# Editing a nanobody against a phage major tail protein

The target was a phage major tail protein of the TP901-1 family, from Planctomycetota.

Target sequence, possibly a single domain: MAIRLGMNAKLYYKTGGVAGVGPWIELPNTKDLTLNLETGEADVTTRGNAGWRATIATLKDGSVEFEMVWDTTDAGFTAIKNAFFGNAAIGLAIMDGLITQAGSQGLEADFTITNFSRKEPLEEAIGVSITGKPTYSATAPAWVVVP

Starting nanobody, numbered sequentially like the target: EVQLVESGGGVVQPGGSLRLSCAASGFVKSTVGIYWYRQAAGIERELIASISVFGKIAYVDSVKGRFTISRDNSENTMYLQMNSLRAEDTGLYYCAKDRDGDDDGDYSDPDDNLVWGQGTLVTVSS

Predicted starting complex, target first:
């Protein structure tokens, strides 16, 4: 069965960026993640389009949004925190499974962390909402598949 | 757990070449990343070359253009071809790989996410 569960999806980080020599390291203790990919739009509507708008795609854009547990002993948490406060890019691989499993796939890109929001609910563990967006890099965002 | 054993180190003159080999004791999936590190005396171990899980090759600037990392999956062996060697390349060279499902360890712990070899010494001297 090729259907994959969100509970088995994995987020990986690399502090040296996508082009760095370092290994991909799993970011544990993440909750729901949303990967948004979209394009800009240009209106190319003419009278010859039978009363319908005609649109072509322009620049690609994306974002990743996820929550993680506030755990100051976790290296992944610290990597995200340092990327945000240091205004530094971080490599992320947003995968639908383990990167050691053939067929796993997702977006590999350098990201800037644009939102780091701590929530302190009375009866739950402290959590952090993270937003990342692809950033300037010599290595363009790419959809990768584990061979 | 797969074990890694490096070989091919030795004494070479500046400008010379060496090829390091890293043999695995068992099957290594093509889907794991492979790495070469070096450690000069009194310095922390430095990552110098890698092939990522996605097949991308990367080098640090100090070895780019002189060193070539490769792997031979049919022989469970990875290689580091070192050309135009310099005195500053002297050190102990280690191979490493990402842990896979058969290895003990924690993929999220950067201190325990790799399997290491024992090292092979390279000395560049006139």
């Amino acid at each position: 069965m090729a259907i994959r569960l969100g509970m088995n999806a994995k987020l990986y980080y690399k502090t040296g960026g996508v082009a760095g020599v370092g290994p991909w390291i799993e970011l544990p203790n993440t909750k729901d993640l949303t990967l948004n990919l979209e394009t800009g739009e240009a209106d190319v509507t003419t009278r010859g389009n039978a009363g319908w708008r005609a649109t072509i795609a322009t620049l690609k854009d994306g974002s990743v949004e996820f929550e993680m547990v506030w755990d100051t002993t976790d290296a992944g948490f610290t990597a995200i925190k340092n990327a945000f406060f240091g205004n530094a890019a971080i490599g992320l691989a947003i995968m639908d499974g383990l990167i050691t499993q053939a067929g796993s796939q997702g977006l590999e890109a350098d990201f800037t962390i644009t939102n780091f929001s701590r929530k302190e609910p009375l009866e739950e563990a402290i959590g952090v909402s993270i937003t990342g967006k692809p950033t300037y890099s010599a290595t363009a965002p790419a959809w990768v598949v584990v061979p | 757990e797969v074990q890694l054993v490096e070989s091919g180190g030795g004494v070479v003159q500046p400008g010379g070449s060496l090829r390091l080999s890293c043999a695995a004791s068992g099957f290594v999936k093509s889907t794991v990343g492979i790495y070469w590190y070096r450690q000069a005396a009194g310095i922390e171990r430095e990552l110098i070359a890698s092939i990522s899980v996605f097949g991308k090759i990367a080098y640090v600037d100090s070895v780019k253009g002189r060193f070539t990392i490769s792997r031979d999956n049919s022989e469970n062996t990875m290689y580091l071809q070192m050309n135009s060697l310099r005195a500053e390349d002297t050190g102990l060279y280690y191979c490493a790989k990402d842990r896979d499902g058969d290895d003990d360890g924690d993929y999220s712990d950067p201190d325990d996410n790799l399997v290491w070899g024992q090292g092979t010494l390279v000395t560049v001297s006139s």

All structures and binding effects described here came from computation, not from experiment.

## CDR1 and the nearby CDR2 loop

The first mutant was T31S+S52D. Binder T31 had hydrogen-bonded to the backbone of target T100 and touched A102 and V146, while binder S52 had no steady partner. The mutant was predicted to bind better and became the current lead, carrying both edits forward. S31 now touched target P147. D52 formed a salt bridge with target K14 and both hydrogen-bonded to and lay against W24. These gains probably outweighed its closeness to the negative target E108, although neither edit was tested alone.

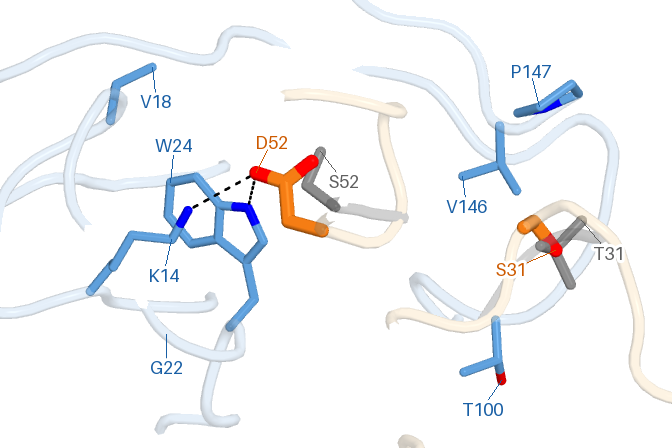
T31S+S52D, with old side chains gray, new ones orange, and target residues including K14, W24, T100 and P147 blue. Here and below, any dashes link polar atoms that lie close in one sampled model; the text follows the consensus of the predictions, so the two can differ.

In Y35D+P110W, the replaced tyrosine had rested on target G22 and P23, and the CDR3 proline on target A75. This pair was predicted to bind far worse than the current lead. W110 reached target P23 and I25, but D35 held no steady contact. A small charged group may have been a poor substitute for a ring against proline, or the tryptophan may have disturbed CDR3.

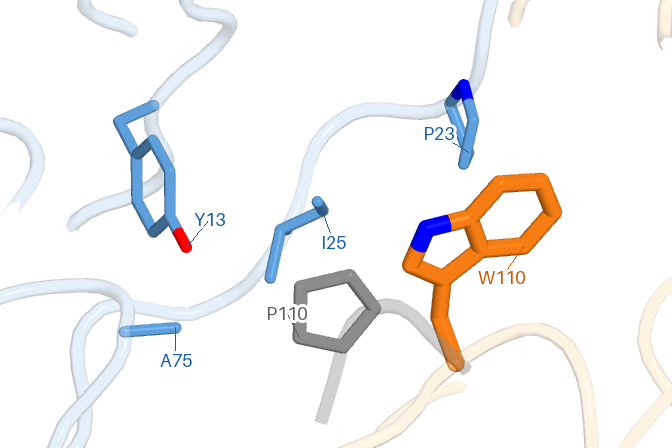
P110W beside target Y13, P23, I25 and A75.

S31G+D52K changed the serine touching target P147 and the aspartate paired with target K14 and W24. Predicted binding was far worse, and the nanobody could not be placed reliably. Charge reversal beside target K14 was a plausible cause, though glycine could also have loosened CDR1.

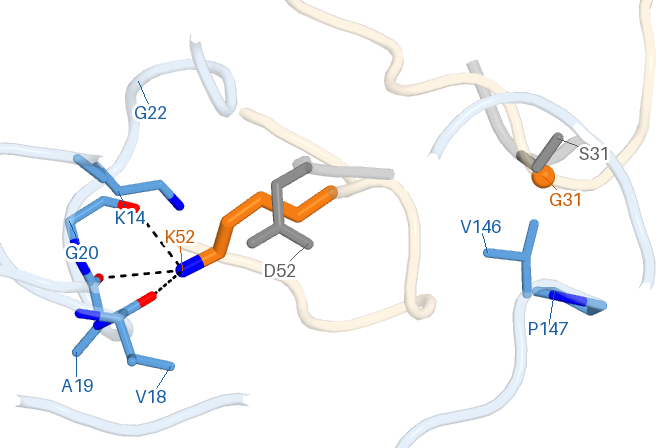
S31G+D52K with target K14, V18, V146 and P147.

## CDR3 positions 108 and 113

Before S108I+N113M, binder S108 had touched target P28, and binder N113 had only grazed target P23, W24 and I25. The edits were predicted to be harmless but brought no clear gain, so they were not kept. M113 settled against target P23 and the backbone of binder G105 hydrogen-bonded to target K10, while I108 had no lasting partner. Gains and losses may have cancelled.

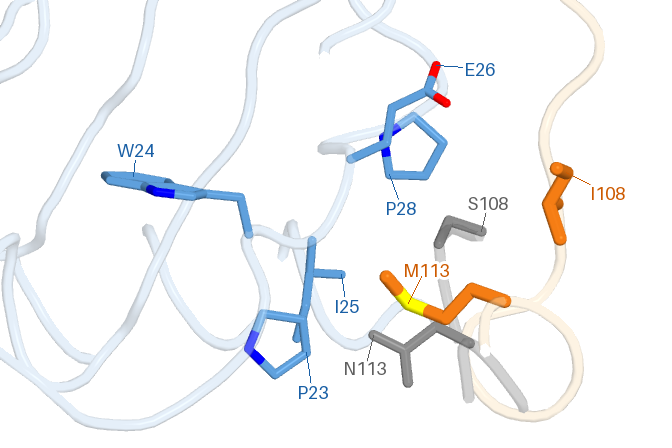
S108I+N113M along target P23, W24, I25, E26 and P28.

## CDR2 and its surroundings

S50R+V53L replaced a serine hydrogen-bonded to the backbone of target G22 and a valine lying against target I99. The mutant was predicted to bind far worse. No dependable model of the complex emerged, so contacts could not explain the result. Arginine may have been too long for a site so near the target backbone.

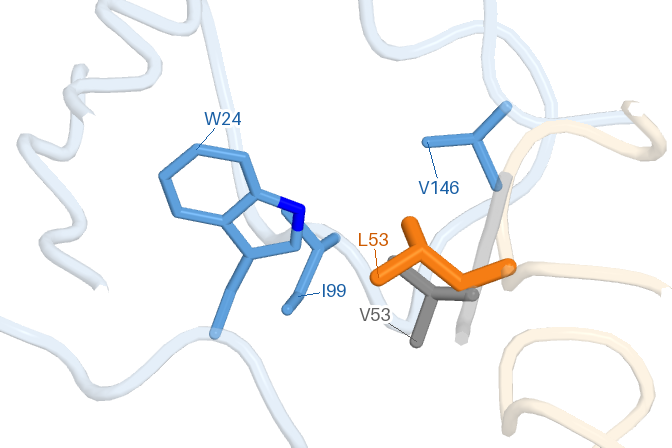
V53L near target W24, I99 and V146.

Next came F54Y+S108D. Binder F54 had sat among target W24, M95, I99, E108 and V144, and binder S108 against target P28. The combination was predicted to be very harmful. Y54 hydrogen-bonded to target E108 and lay toward V146 and P147, losing W24, M95 and I99. Binder D52 lost its salt bridge and hydrogen bond, and binder D108 made no steady contact. The added hydroxyl may have drawn the ring out of its largely nonpolar site and shifted CDR2.

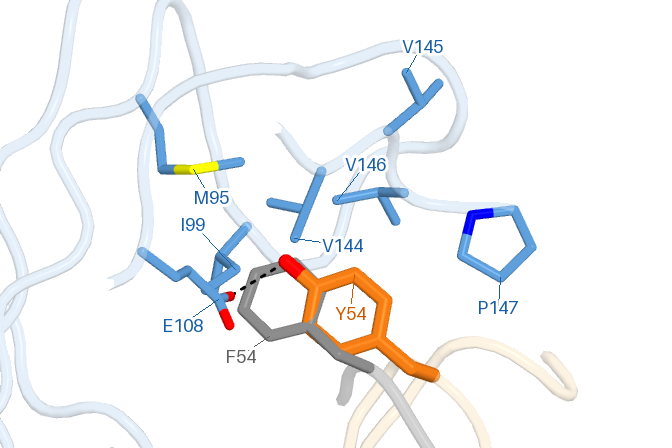
F54Y among target M95, I99, E108, V144, V146 and P147.

D52N+F54Y combined the same ring edit with removal of the charge that had paired with target K14. It was predicted to bind far worse than the current lead, and its position on the target was uncertain. Asparagine could not form a salt bridge, which may have compounded any cost of the tyrosine.

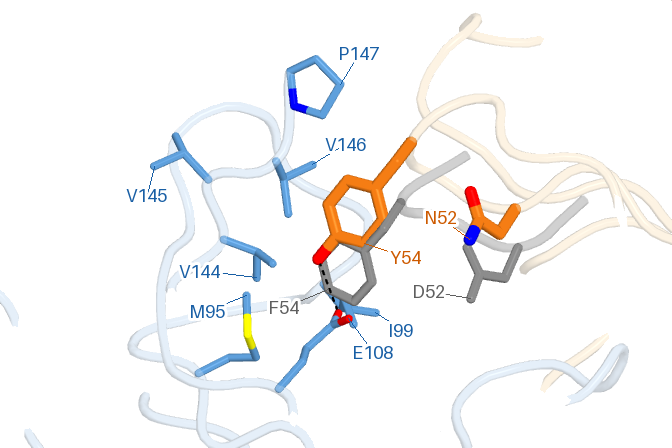
D52N+F54Y with target M95, I99, E108 and V144.

In K29I+V53W, the CDR1 lysine had only brushed target T100, whereas the valine had leaned on target I99. The prediction was for much worse binding, with no trustworthy arrangement of the two chains. Crowding at position 53 would fit both this mutant and the earlier one containing V53L, but each carried a second edit.

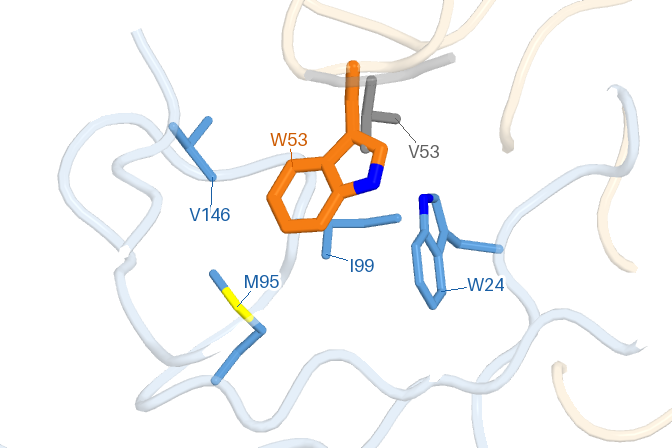
V53W beside target W24, M95, I99 and V146.

S50T+D98G altered the serine bonded to the backbone of target G22 and a CDR3 aspartate that scarcely reached target P23. This mutant was predicted to bind worse. T50 touched target V21 and hydrogen-bonded to its backbone instead. Binder Y35 lost target G22, and binder K56 lost target V18. The extra methyl group may have nudged the fit against this target loop, although a more flexible CDR3 could also have contributed.

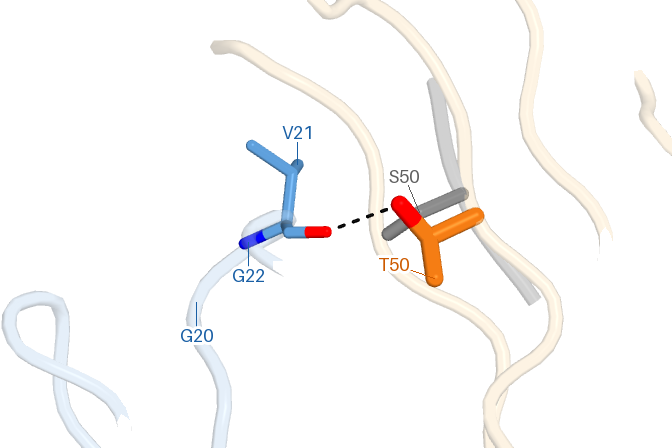
S50T next to target G20, V21 and G22.

F54L+K56R changed the ring seated among target W24, M95, I99, E108 and V144, along with the lysine that touched target V18 and formed a salt bridge with E108. Together the edits were predicted to be very harmful. R56 preserved the bridge, but L54 touched only target V144, and binder D52 lost target K14 and W24. Leucine, though hydrophobic, apparently could not span the site as the flat ring had.

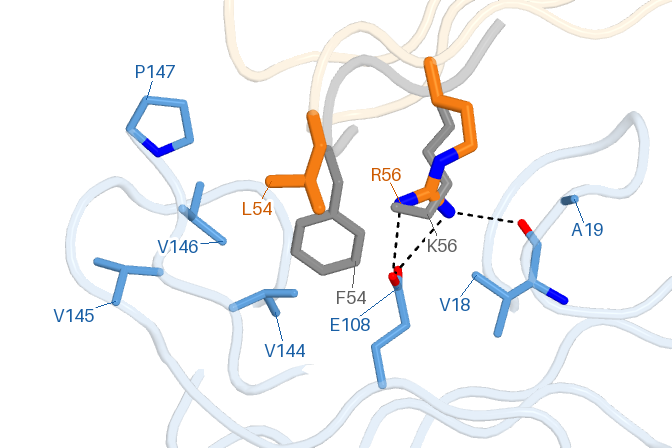
F54L+K56R with target V18, E108, V144 and V146.

V53L+F54Y edited two neighbors that had both rested on target I99, with the ring also reaching W24, M95, E108 and V144. Binding was predicted to be far worse, and no reliable contacts could be assigned. Each edit had already appeared in poorly performing pairs, suggesting that this patch had little tolerance for a change of shape.

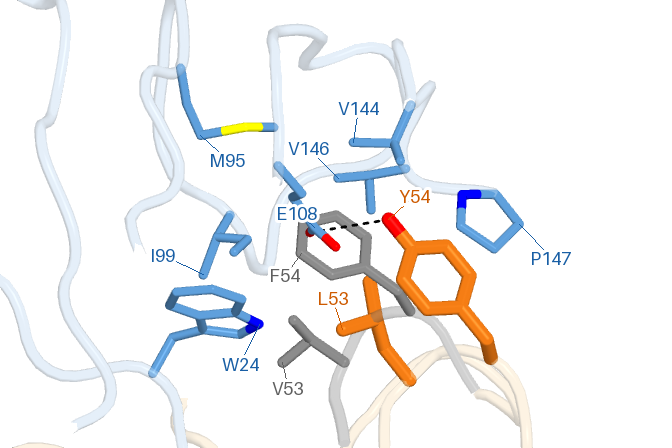
V53L+F54Y among target W24, M95, I99, E108 and V144.

F54S+N113R removed the ring from that patch and replaced the asparagine skimming target P23, W24 and I25. The mutant was predicted to bind worse. S54 hydrogen-bonded to target E108 and R113 to the backbone of target W24, but binder D52 lost its hold on W24. The new polar bonds probably did not repay the lost nonpolar packing. The contacts did not clearly explain why the decline was milder than with tyrosine or leucine at position 54.

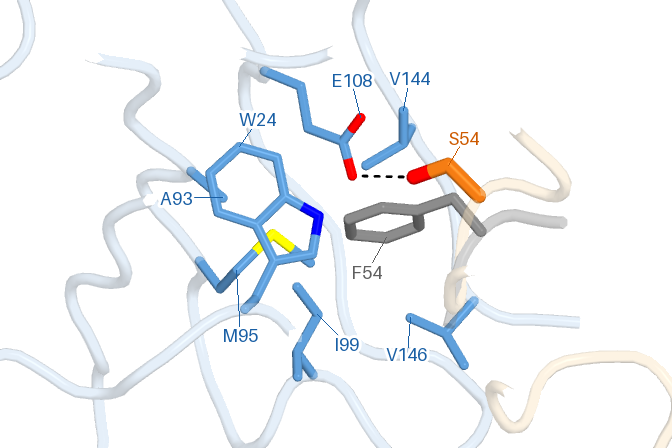
F54S with target W24, M95, I99, E108 and V144.

D52V+K56N replaced the binder's salt-bridge partners for target K14 and E108, which had also touched target W24 and V18, respectively. The pair was predicted to be very harmful and gave no convincing bound structure. Neither neutral side chain could maintain an ion pair, a likely reason for the decline. The current lead still carried only T31S+S52D.

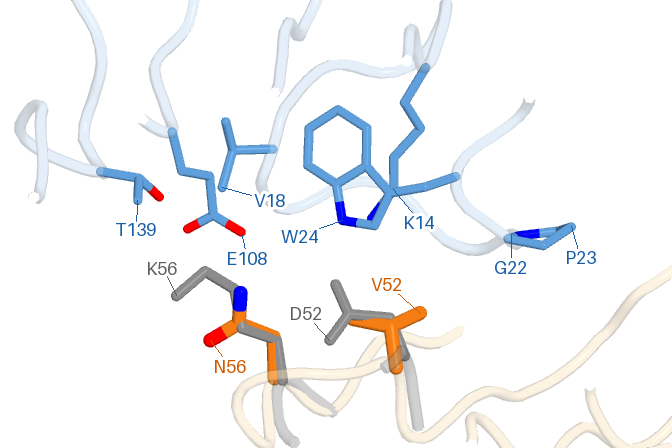
D52V+K56N near target K14, V18, W24 and E108.

## Contacts around target residues 22 to 26

K29S+N113Y changed two marginal contacts: the lysine near target T100 and the asparagine near target P23, W24 and I25. This mutant was predicted to bind better, and both edits entered the current lead. S29 had no steady partner, whereas Y113 lay against target I25 and E26. Binder L114 also gained packing against target P23, and binder S50 against target G22. The broad ring plausibly covered surface that methionine and arginine had not, although removing the lysine could have helped too.

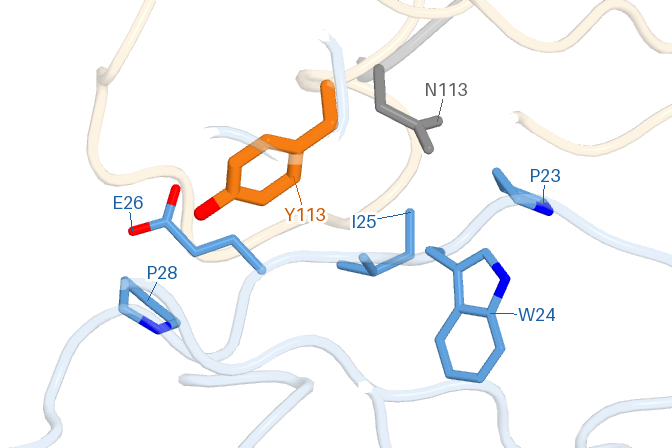
N113Y alongside target P23, W24, I25, E26 and P28.

Y35M+F54H, made on this new lead, exchanged the ring over target G22 and P23 and the ring among target W24, M95, I99, E108 and V144. It was predicted to bind far worse and was not kept. The complex was too uncertain to interpret. Histidine was probably too small and polar to stand in for phenylalanine, and methionine lacked a flat face to set against proline.

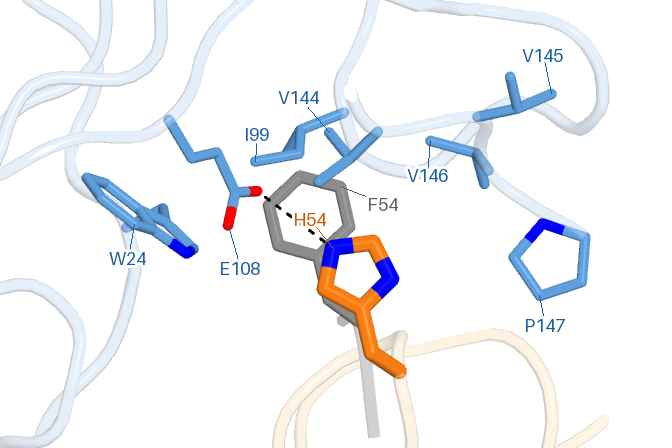
F54H with target W24, I99, E108, V144 and V146.

## The interface as a whole

The best design was K29S+T31S+S52D+N113Y. It was predicted to bind far better than the starting nanobody, with moderate confidence in the modelled interface.

Final sequence: EVQLVESGGGVVQPGGSLRLSCAASGFVSSSVGIYWYRQAAGIERELIASIDVFGKIAYVDSVKGRFTISRDNSENTMYLQMNSLRAEDTGLYYCAKDRDGDDDGDYSDPDDYLVWGQGTLVTVSS

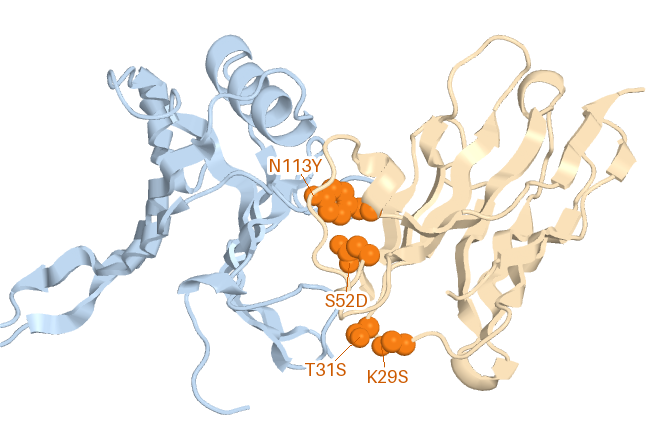
The final complex, with the target pale blue, the binder pale orange, and side chains that differ from the start as orange spheres.

The predictions favored an interface centered on CDR2. There the binder fared best with phenylalanine at 54 against target W24, M95, I99 and V144, and a compact valine at 53 against target I99. Complementary charges flanked this core: aspartate at 52 for target K14 and W24, and lysine at 56 for target E108. Along the target stretch from V21 to E26, the favored binder offered a small serine at 50 to the backbone and tyrosines at 35 and 113, supported by nonpolar L47, A58, V60, P110 and L114.

The predictions disfavored mutants that replaced binder F54 or Y35, removed or reversed the charge at 52, or enlarged residue 50 or 53. New hydrogen bonds did not appear to compensate for lost packing at 54. Because every mutant carried two edits, these preferences remained inferences, best supported where different substitutions at one position pointed the same way.